# Fitting a minibinder to the ferredoxin domain of aldehyde oxidase 2

A phenylalanine sits on a strand of mouse aldehyde oxidase 2, its broad ring conspicuous in a site that also holds valines, prolines and a glycine-rich loop. This surface belongs to the enzyme's 2Fe-2S ferredoxin-type domain, the target of a helical, 90-residue minibinder.

Target sequence: DDLEFFVNGRKVTEKNVDPEVTLLAFLRKNLCLTGTKDACGTGGCGACTVMVSQHDPVCKKTRHFSVMACLVPLCSLHGAAVTTVEGV

Starting binder: SSNYRLMAKVLEAMIRLINRKVKDPKLRELHKEWAMKFFKLFFGPIMEADKSEKAREARRILDKILNSKLSAKEGDRLIDKLIQIFKELQ

The two are predicted to dock like this:
Amino acid sequence: DDLEFFVNGRKVTEKNVDPEVTLLAFLRKNLCLTGTKDACGTGGCGACTVMVSQHDPVCKKTRHFSVMACLVPLCSLHGAAVTTVEGV
Amino acid sequence: SSNYRLMAKVLEAMIRLINRKVKDPKLRELHKEWAMKFFKLFFGPIMEADKSEKAREARRILDKILNSKLSAKEGDRLIDKLIQIFKELQ
């Protein structure tokens, strides 16, 4: 199935996403959004933090939370919105 | 359904990434705790809507992981069981 999500308000569609592809790698390599840094690669430094927003259909609210992009599989983000420093 | 296929895939990928990328055992367990909270936030409503016994078992396992003090081995075993349940539901 196609993966559809949003980055800084722009819709992104990807096909056949490898489950091991991270949000960080995608942002930097595929979208050239390099304001999200790959400093330690192990989740310890916080340099890869971005905001993810998702509509919760049960409570009908949009929830916002910080994630470490280097530990988030891209495939987990279907229907979600990602905000990086470039989109603030 | 296709939702449970995605849920199994996501959970497997999150745990695999943490185990490969986070070398400090204490930090690894903290990231697994974060991952399970993230998973519940994203996929909890799907499990709440499903009244089947397997979905109820999945919810009980997820709550145990989130609300109990578990050793790393016990946590890993429950996460693996949860993944297997999602594969059976798909």

Every structure and outcome here is a computed prediction, untested by experiment. Each round makes substitutions in the best design so far, called the template, and is judged against it.

## Round 1: leucine 17 to isoleucine, leucine 41 to phenylalanine

With leucine 17 to isoleucine and leucine 41 to phenylalanine on the binder, predicted binding goes up. The starting design has no reliable placement on the target. Now Ile17, in helix 1, rests against the target's Glu20, Thr22, Leu71 and Pro73. Phe41, in helix 2, meets target Arg63 and Phe65, and its backbone hydrogen bonds to Arg63. Neither substitution can be credited alone, and both enter the template.

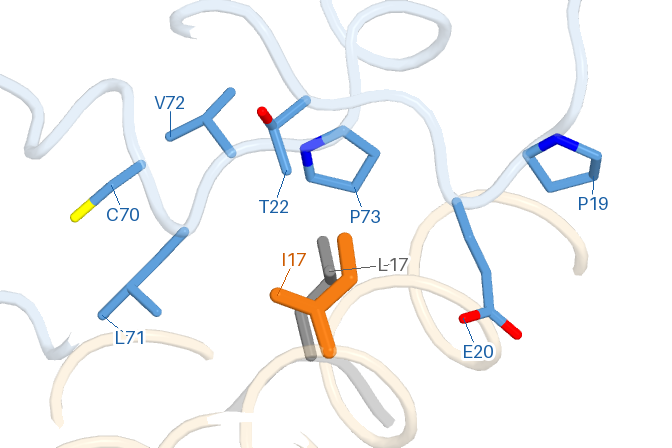
Leucine 17 (gray) to isoleucine (orange), with target residues in blue, including Glu20, Thr22, Leu71 and Pro73. Each close-up shows one of several predicted models, with close polar atoms joined by dashes; only those that persist from model to model count as bonds in the text.

## Round 2: phenylalanine 42 to leucine

Judged against the template, phenylalanine 42 to leucine confers greatly improved predicted binding. This helix 2 position trades the target's Val52, Gln54 and Ala80 for Ser76. Meanwhile, binder Phe38 reaches target Val52, binder Phe41 reaches target His64, and binder His31 hydrogen bonds to the backbone of target Gly43. The smaller side chain may let the whole helix settle more closely. Leu42 is kept.

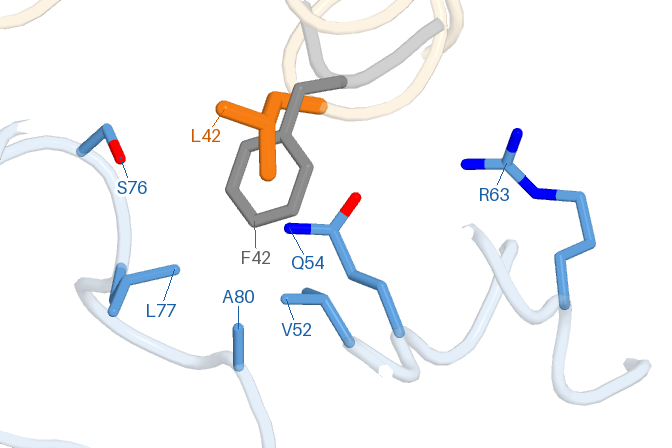
Phenylalanine 42 to leucine, with target Val52, Gln54, Ser76 and Ala80.

## Round 3: lysine 9 to tryptophan

Lysine 9 to tryptophan is predicted to reduce affinity sharply. Either side chain lies against the target's Pro19 and Cys75 from helix 1, and binder Val22 even gains target Thr42, so the contacts do not explain the drop. Lys9 stays.

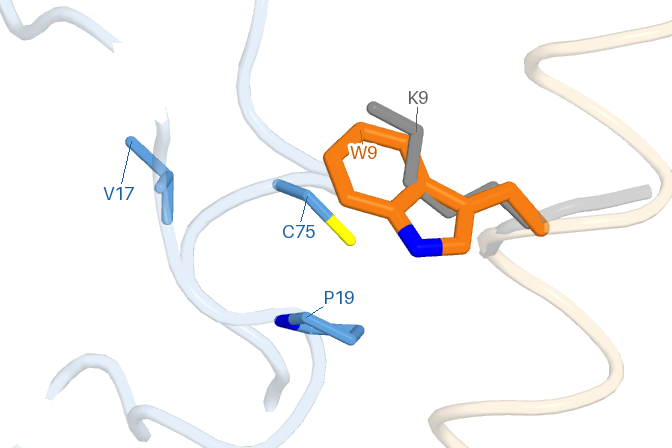
Lysine 9 to tryptophan, with target Val17, Pro19 and Cys75.

## Round 4: isoleucine 17 to valine

After isoleucine 17 to valine, modelled binding persists essentially unchanged. One carbon smaller, valine holds the target's Glu20 and Leu71 but releases Thr22 and Pro73. Binder Lys21 loses its hydrogen bond to the backbone of target Cys70, while binder Arg20 gains one to that of target Glu20, perhaps in compensation. The template retains Ile17.

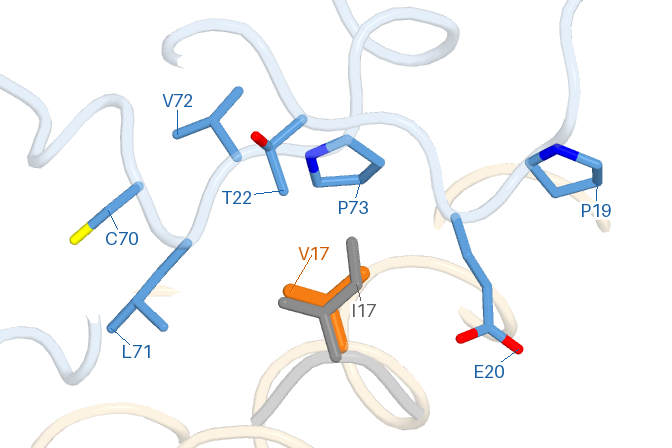
Isoleucine 17 to valine, with target Glu20, Thr22, Leu71 and Pro73.

## Round 5: phenylalanine 38 to tryptophan

Carrying phenylalanine 38 to tryptophan, the modelled complex appears far less stable. From helix 2, Phe38 covers a hydrophobic patch formed by the target's Val52, Phe65, Val67 and Val72. Tryptophan loses Val72 while picking up target Leu77 and a hydrogen bond to Ser76. The double ring probably fits this patch poorly, and Phe38 remains.

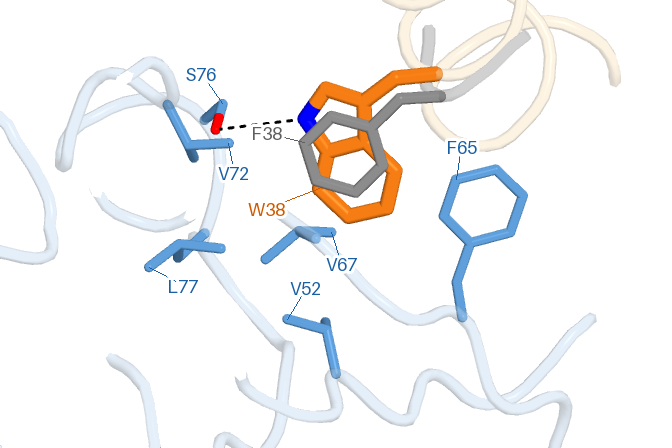
Phenylalanine 38 to tryptophan, with target Val52, Phe65, Val72 and Ser76.

## Round 6: alanine 13 to valine

Alanine 13 to valine brings predicted binding down. This helix 1 position still faces the target's Pro19 and Pro73, but binder Lys9 loses target Cys75, and binder Ile17 loses target Glu20 and Thr22. A branched side chain against rigid prolines may prop the neighboring turns away from the surface. Ala13 stays.

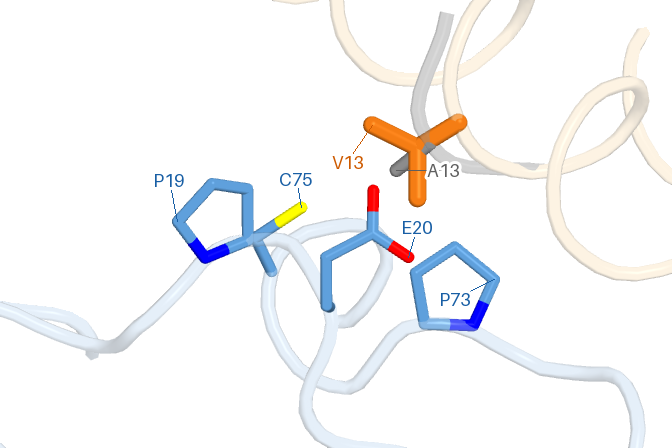
Alanine 13 to valine, with target Pro19 and Pro73.

## Round 7: histidine 31 to serine, leucine 42 to asparagine

Together, histidine 31 to serine and leucine 42 to asparagine confer diminished predicted binding. His31, in helix 2, bonds to the backbone of target Gly43 and leans on Met68 and Leu71, whereas serine only grazes target Thr42 and Leu71. Asn42 adds hydrogen bonds to target Gln54 and the Ser76 backbone. Lost reach at 31 or lost hydrophobicity at 42 could be responsible, and neither substitution is kept.

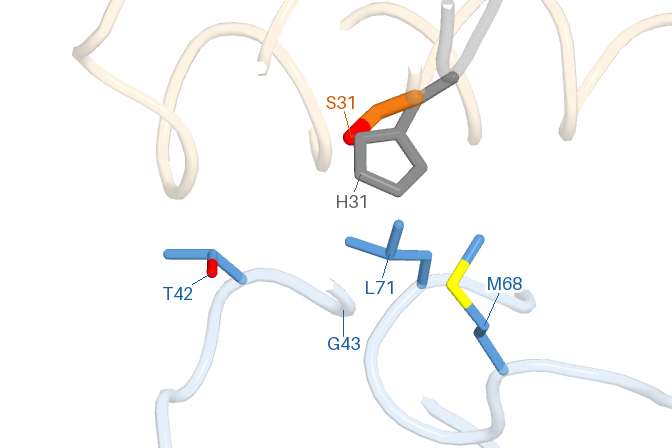
Histidine 31 to serine, with target Thr42, Gly43, Met68 and Leu71.

## Round 8: valine 10 to arginine

Compared with the template, valine 10 to arginine is predicted to reduce affinity severely. Arginine keeps this helix 1 position on the target's Cys75 and Ser76 and adds a hydrogen bond to the Cys75 backbone. However, binder Lys9 leaves target Pro19 and Cys75, and binder Ile17 leaves target Glu20. Accommodating a long, charged chain seems to disturb the helix's fit. Val10 remains.

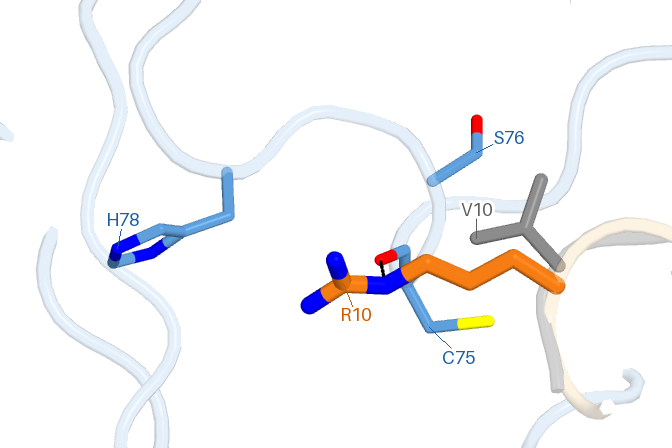
Valine 10 to arginine, with target Cys75, Ser76 and His78.

## Round 9: lysine 21 to phenylalanine, phenylalanine 38 to asparagine

With lysine 21 to phenylalanine and phenylalanine 38 to asparagine, computed binding deteriorates steeply. Lys21, in helix 1, touches target Leu71 and bonds to the Cys70 backbone. A phenyl ring cannot donate that bond and merely brushes target Gly41 and Thr42. Asn38 retains only Phe65 of the target's hydrophobic patch. Either loss could matter, and the template is unchanged.

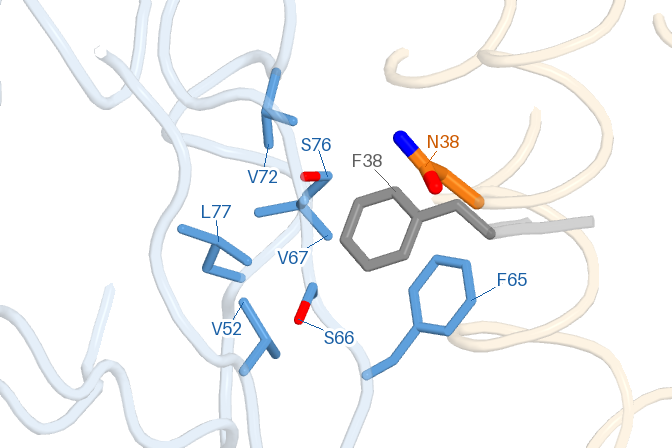
Phenylalanine 38 to asparagine, with target Val52, Phe65, Val67 and Val72.

## Round 10: tryptophan 34 to glutamate

Carrying tryptophan 34 to glutamate, the modelled complex appears more stable. Trp34, in helix 2, lies against the target's Phe65, Val67 and Val72, while glutamate hardly reaches Phe65. Binder Leu6 gains target His78, and binder Lys37 gains target Phe65. Since binder Phe38 already covers the same patch, removing the tryptophan may relieve crowding, though the contacts alone do not establish this. Glu34 joins the template.

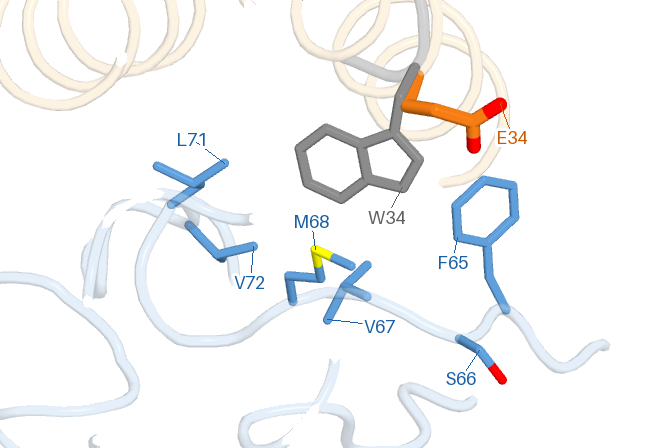
Tryptophan 34 to glutamate, with target Phe65, Val67 and Val72.

## Round 11: valine 10 to glutamine

Valine 10 to glutamine sends predicted binding far down. Glutamine still meets the target's Cys75 and Ser76 and bonds to the Ser76 backbone, but binder Leu6 and Lys9 lose target His78 and Cys75, respectively. As with arginine, a new hydrogen bond apparently cannot pay for a longer, polar side chain here. Val10 stays.

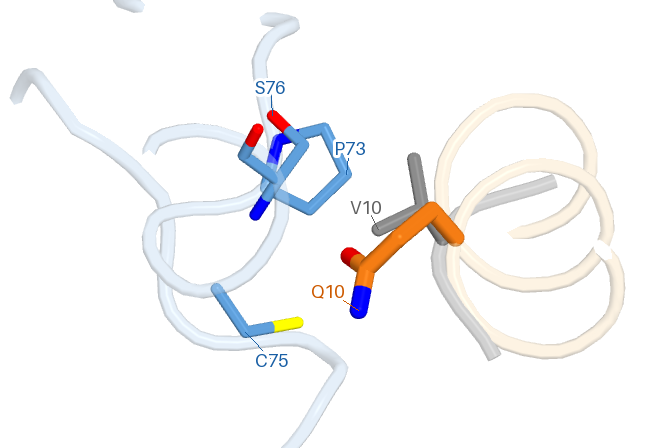
Valine 10 to glutamine, with target Pro73, Cys75 and Ser76.

## Round 12: phenylalanine 38 to tyrosine

Judged against the template, phenylalanine 38 to tyrosine confers no clear change in predicted binding. Tyrosine keeps the whole hydrophobic patch and adds a hydrogen bond to target Ser76. Tryptophan also makes that bond but loses target Val72, which suggests that the fit of a single ring matters more. Phe38 is retained.

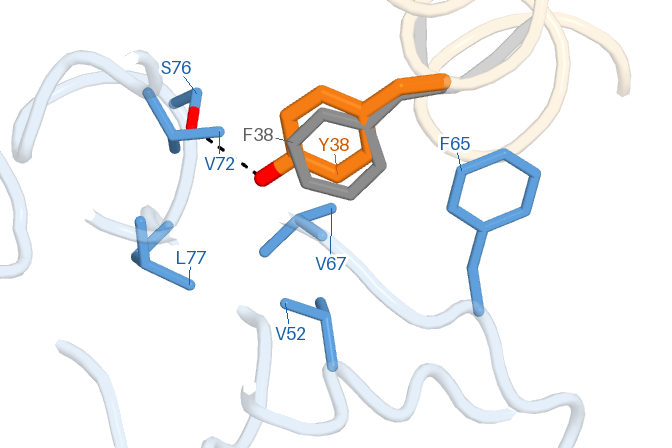
Phenylalanine 38 to tyrosine, with target Phe65, Val72 and Ser76.

## Round 13: lysine 37 to arginine

Lysine 37 to arginine is predicted to preserve affinity. Both long, positive side chains extend from helix 2 onto target Phe65 and plausibly do the same job. Binder Glu34 also settles against that ring, without evident benefit. The template keeps Lys37.

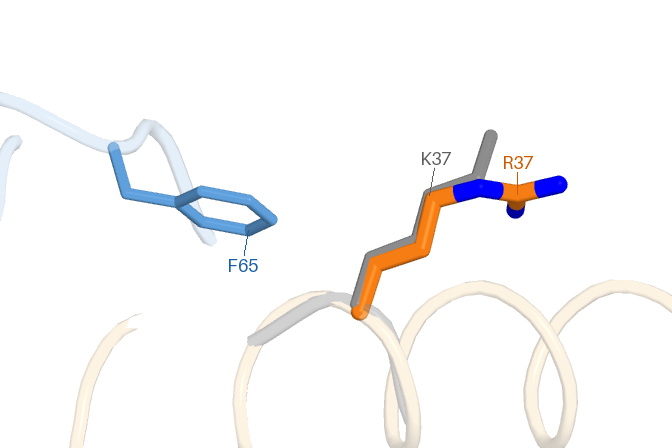
Lysine 37 to arginine, with target Phe65.

## Round 14: arginine 60 to lysine

After arginine 60 to lysine, expected binding stays about level. This helix 3 position makes no lasting contact with the target in either form, and the positive charge is conserved. Arg60 remains.

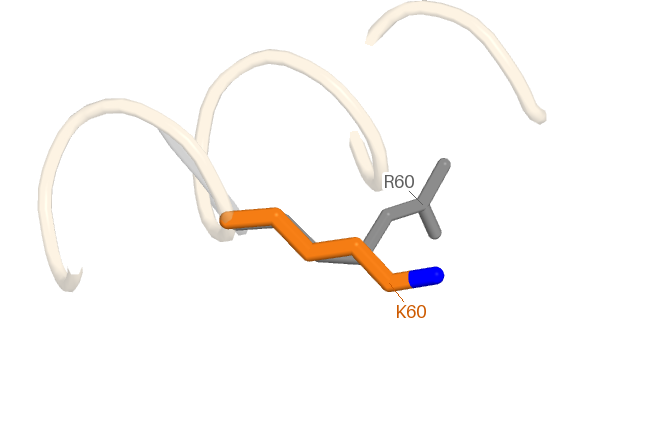
Arginine 60 to lysine, with no target residue near enough to draw.

## Round 15: histidine 31 to arginine

Carrying histidine 31 to arginine, the modelled complex appears about as stable as the template's. Arginine bonds to the backbone of target Thr42 as well as Gly43 and keeps Leu71, but gives up Met68. Binder Val22 and Lys37 lose target Leu71 and Phe65, respectively. Added hydrogen bonding may offset the lost packing, and His31 stays.

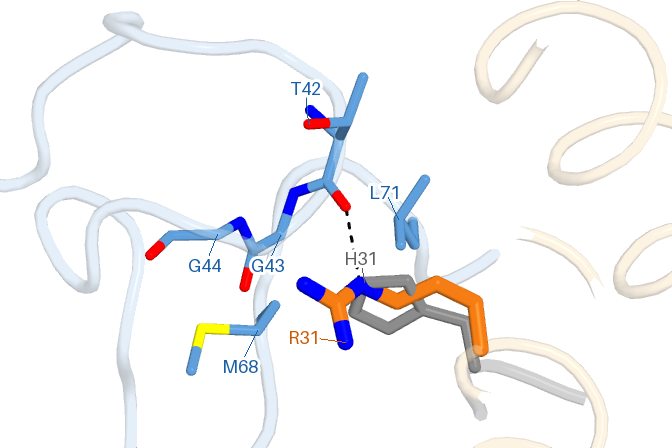
Histidine 31 to arginine, with target Thr42, Gly43, Met68 and Leu71.

## Round 16: isoleucine 17 to lysine

With isoleucine 17 to lysine, predicted binding goes down. Where isoleucine nestles among the target's Glu20, Thr22, Leu71 and Pro73, lysine only skims Thr22 and Cys70, forming no salt bridge with Glu20. Binder Lys9 and Val10 also lose target Cys75. Given that valine is tolerated, this spot seems to suit a branched, nonpolar side chain. Ile17 remains.

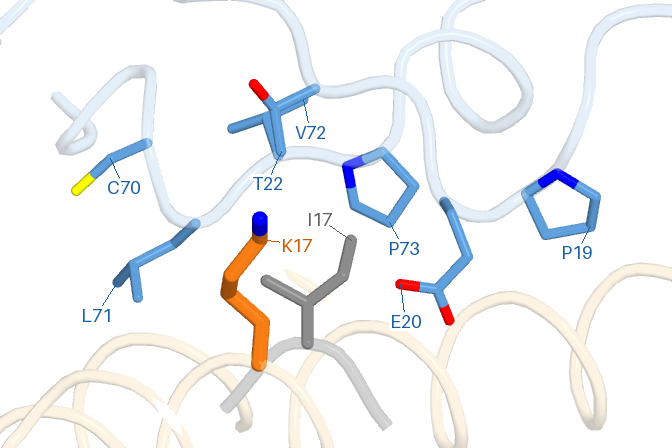
Isoleucine 17 to lysine, with target Glu20, Thr22, Cys70 and Leu71.

## Round 17: lysine 21 to asparagine, leucine 27 to asparagine

Lysine 21 to asparagine and leucine 27 to asparagine together confer weaker predicted binding. In the current template, Lys21 bonds to the backbones of target Gly41 and Cys70 and rests on Leu71. The shorter asparagine keeps only the Cys70 bond. In helix 2, Leu27's faint touch on target Thr42 and Gly44 disappears. Lost reach at 21 is a plausible cause, but the effects cannot be separated. Both substitutions are dropped.

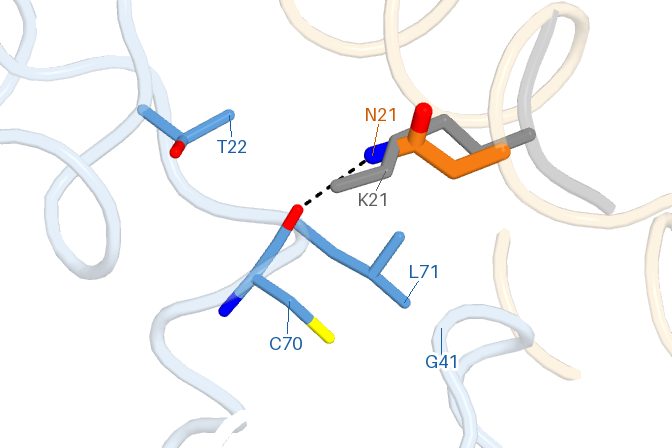
Lysine 21 to asparagine, with target Gly41, Cys70 and Leu71.

## Round 18: glutamate 29 to histidine, aspartate 80 to lysine

Glutamate 29 to histidine with aspartate 80 to lysine is predicted to leave affinity much the same. These positions, in helices 2 and 4, have no persistent target contact before or after, which may be why the shift in charge matters so little. Neither is carried forward.

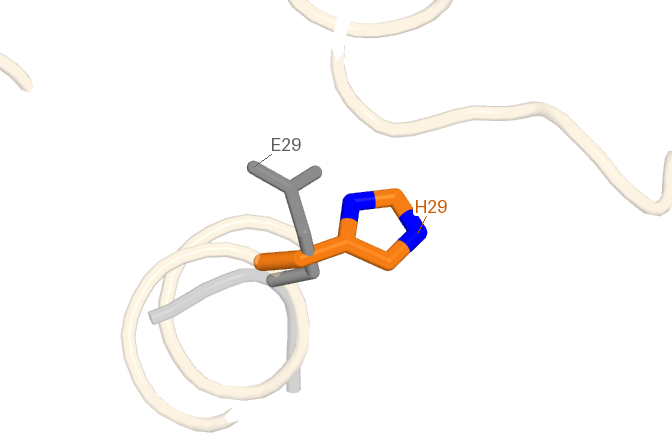
Glutamate 29 to histidine, with no target residue close enough to show.

## Round 19: leucine 6 to isoleucine

After leucine 6 to isoleucine, computed binding holds roughly steady. Leu6 reaches from helix 1 to target His78, while isoleucine, branched closer to the backbone, loses that contact. It therefore seems to contribute little, and the template keeps Leu6.

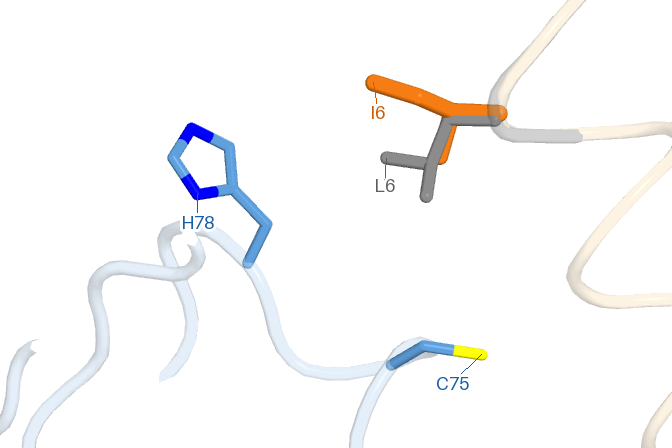
Leucine 6 to isoleucine, with target Cys75 and His78.

## The resulting design

The best design overall is the template from round 10, predicted to bind far better than the start, with a confidently modelled interface. It carries leucine 17 to isoleucine, tryptophan 34 to glutamate, leucine 41 to phenylalanine and phenylalanine 42 to leucine.

Final binder: SSNYRLMAKVLEAMIRIINRKVKDPKLRELHKEEAMKFFKFLFGPIMEADKSEKAREARRILDKILNSKLSAKEGDRLIDKLIQIFKELQ

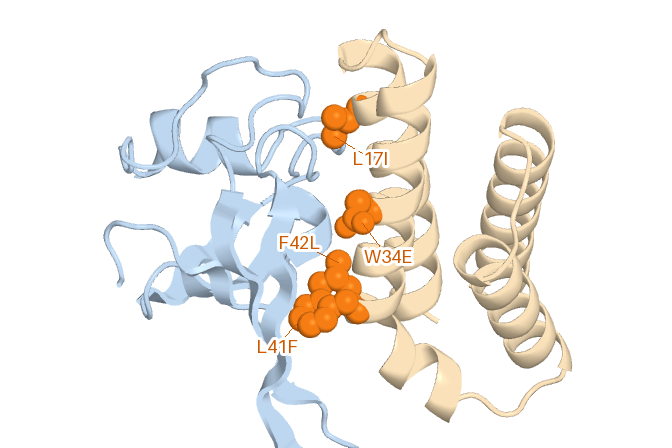
The final complex, with the target pale blue, the binder pale orange and side chains that differ from the start as orange spheres.

## What this target wants from a binder

On binder helix 2, the predictions favor a single aromatic ring at 38, phenylalanine or tyrosine, over the target's Phe65 and nearby valines. Binder Phe41 packs alongside, although its contribution is never isolated. Around these rings, less bulk is preferred: leucine over phenylalanine at 42, and glutamate over tryptophan at 34. Position 31 accepts histidine or arginine, both able to reach the backbone of the target's glycine-rich loop.

On helix 1, they favor compact nonpolar residues: valine at 10, alanine at 13, and isoleucine or valine at 17. Lysine is preferred to tryptophan at 9. Binder Lys21 supplies hydrogen bonds to the target backbone, and binder Arg20, never varied, forms a salt bridge with target Glu20.

The predictions argue against tryptophan at 38, extra bulk at 13, lysine at 17 and long polar side chains at 10. On this surface, they favor preserving the close fit of both helices over adding a hydrogen bond that disturbs it.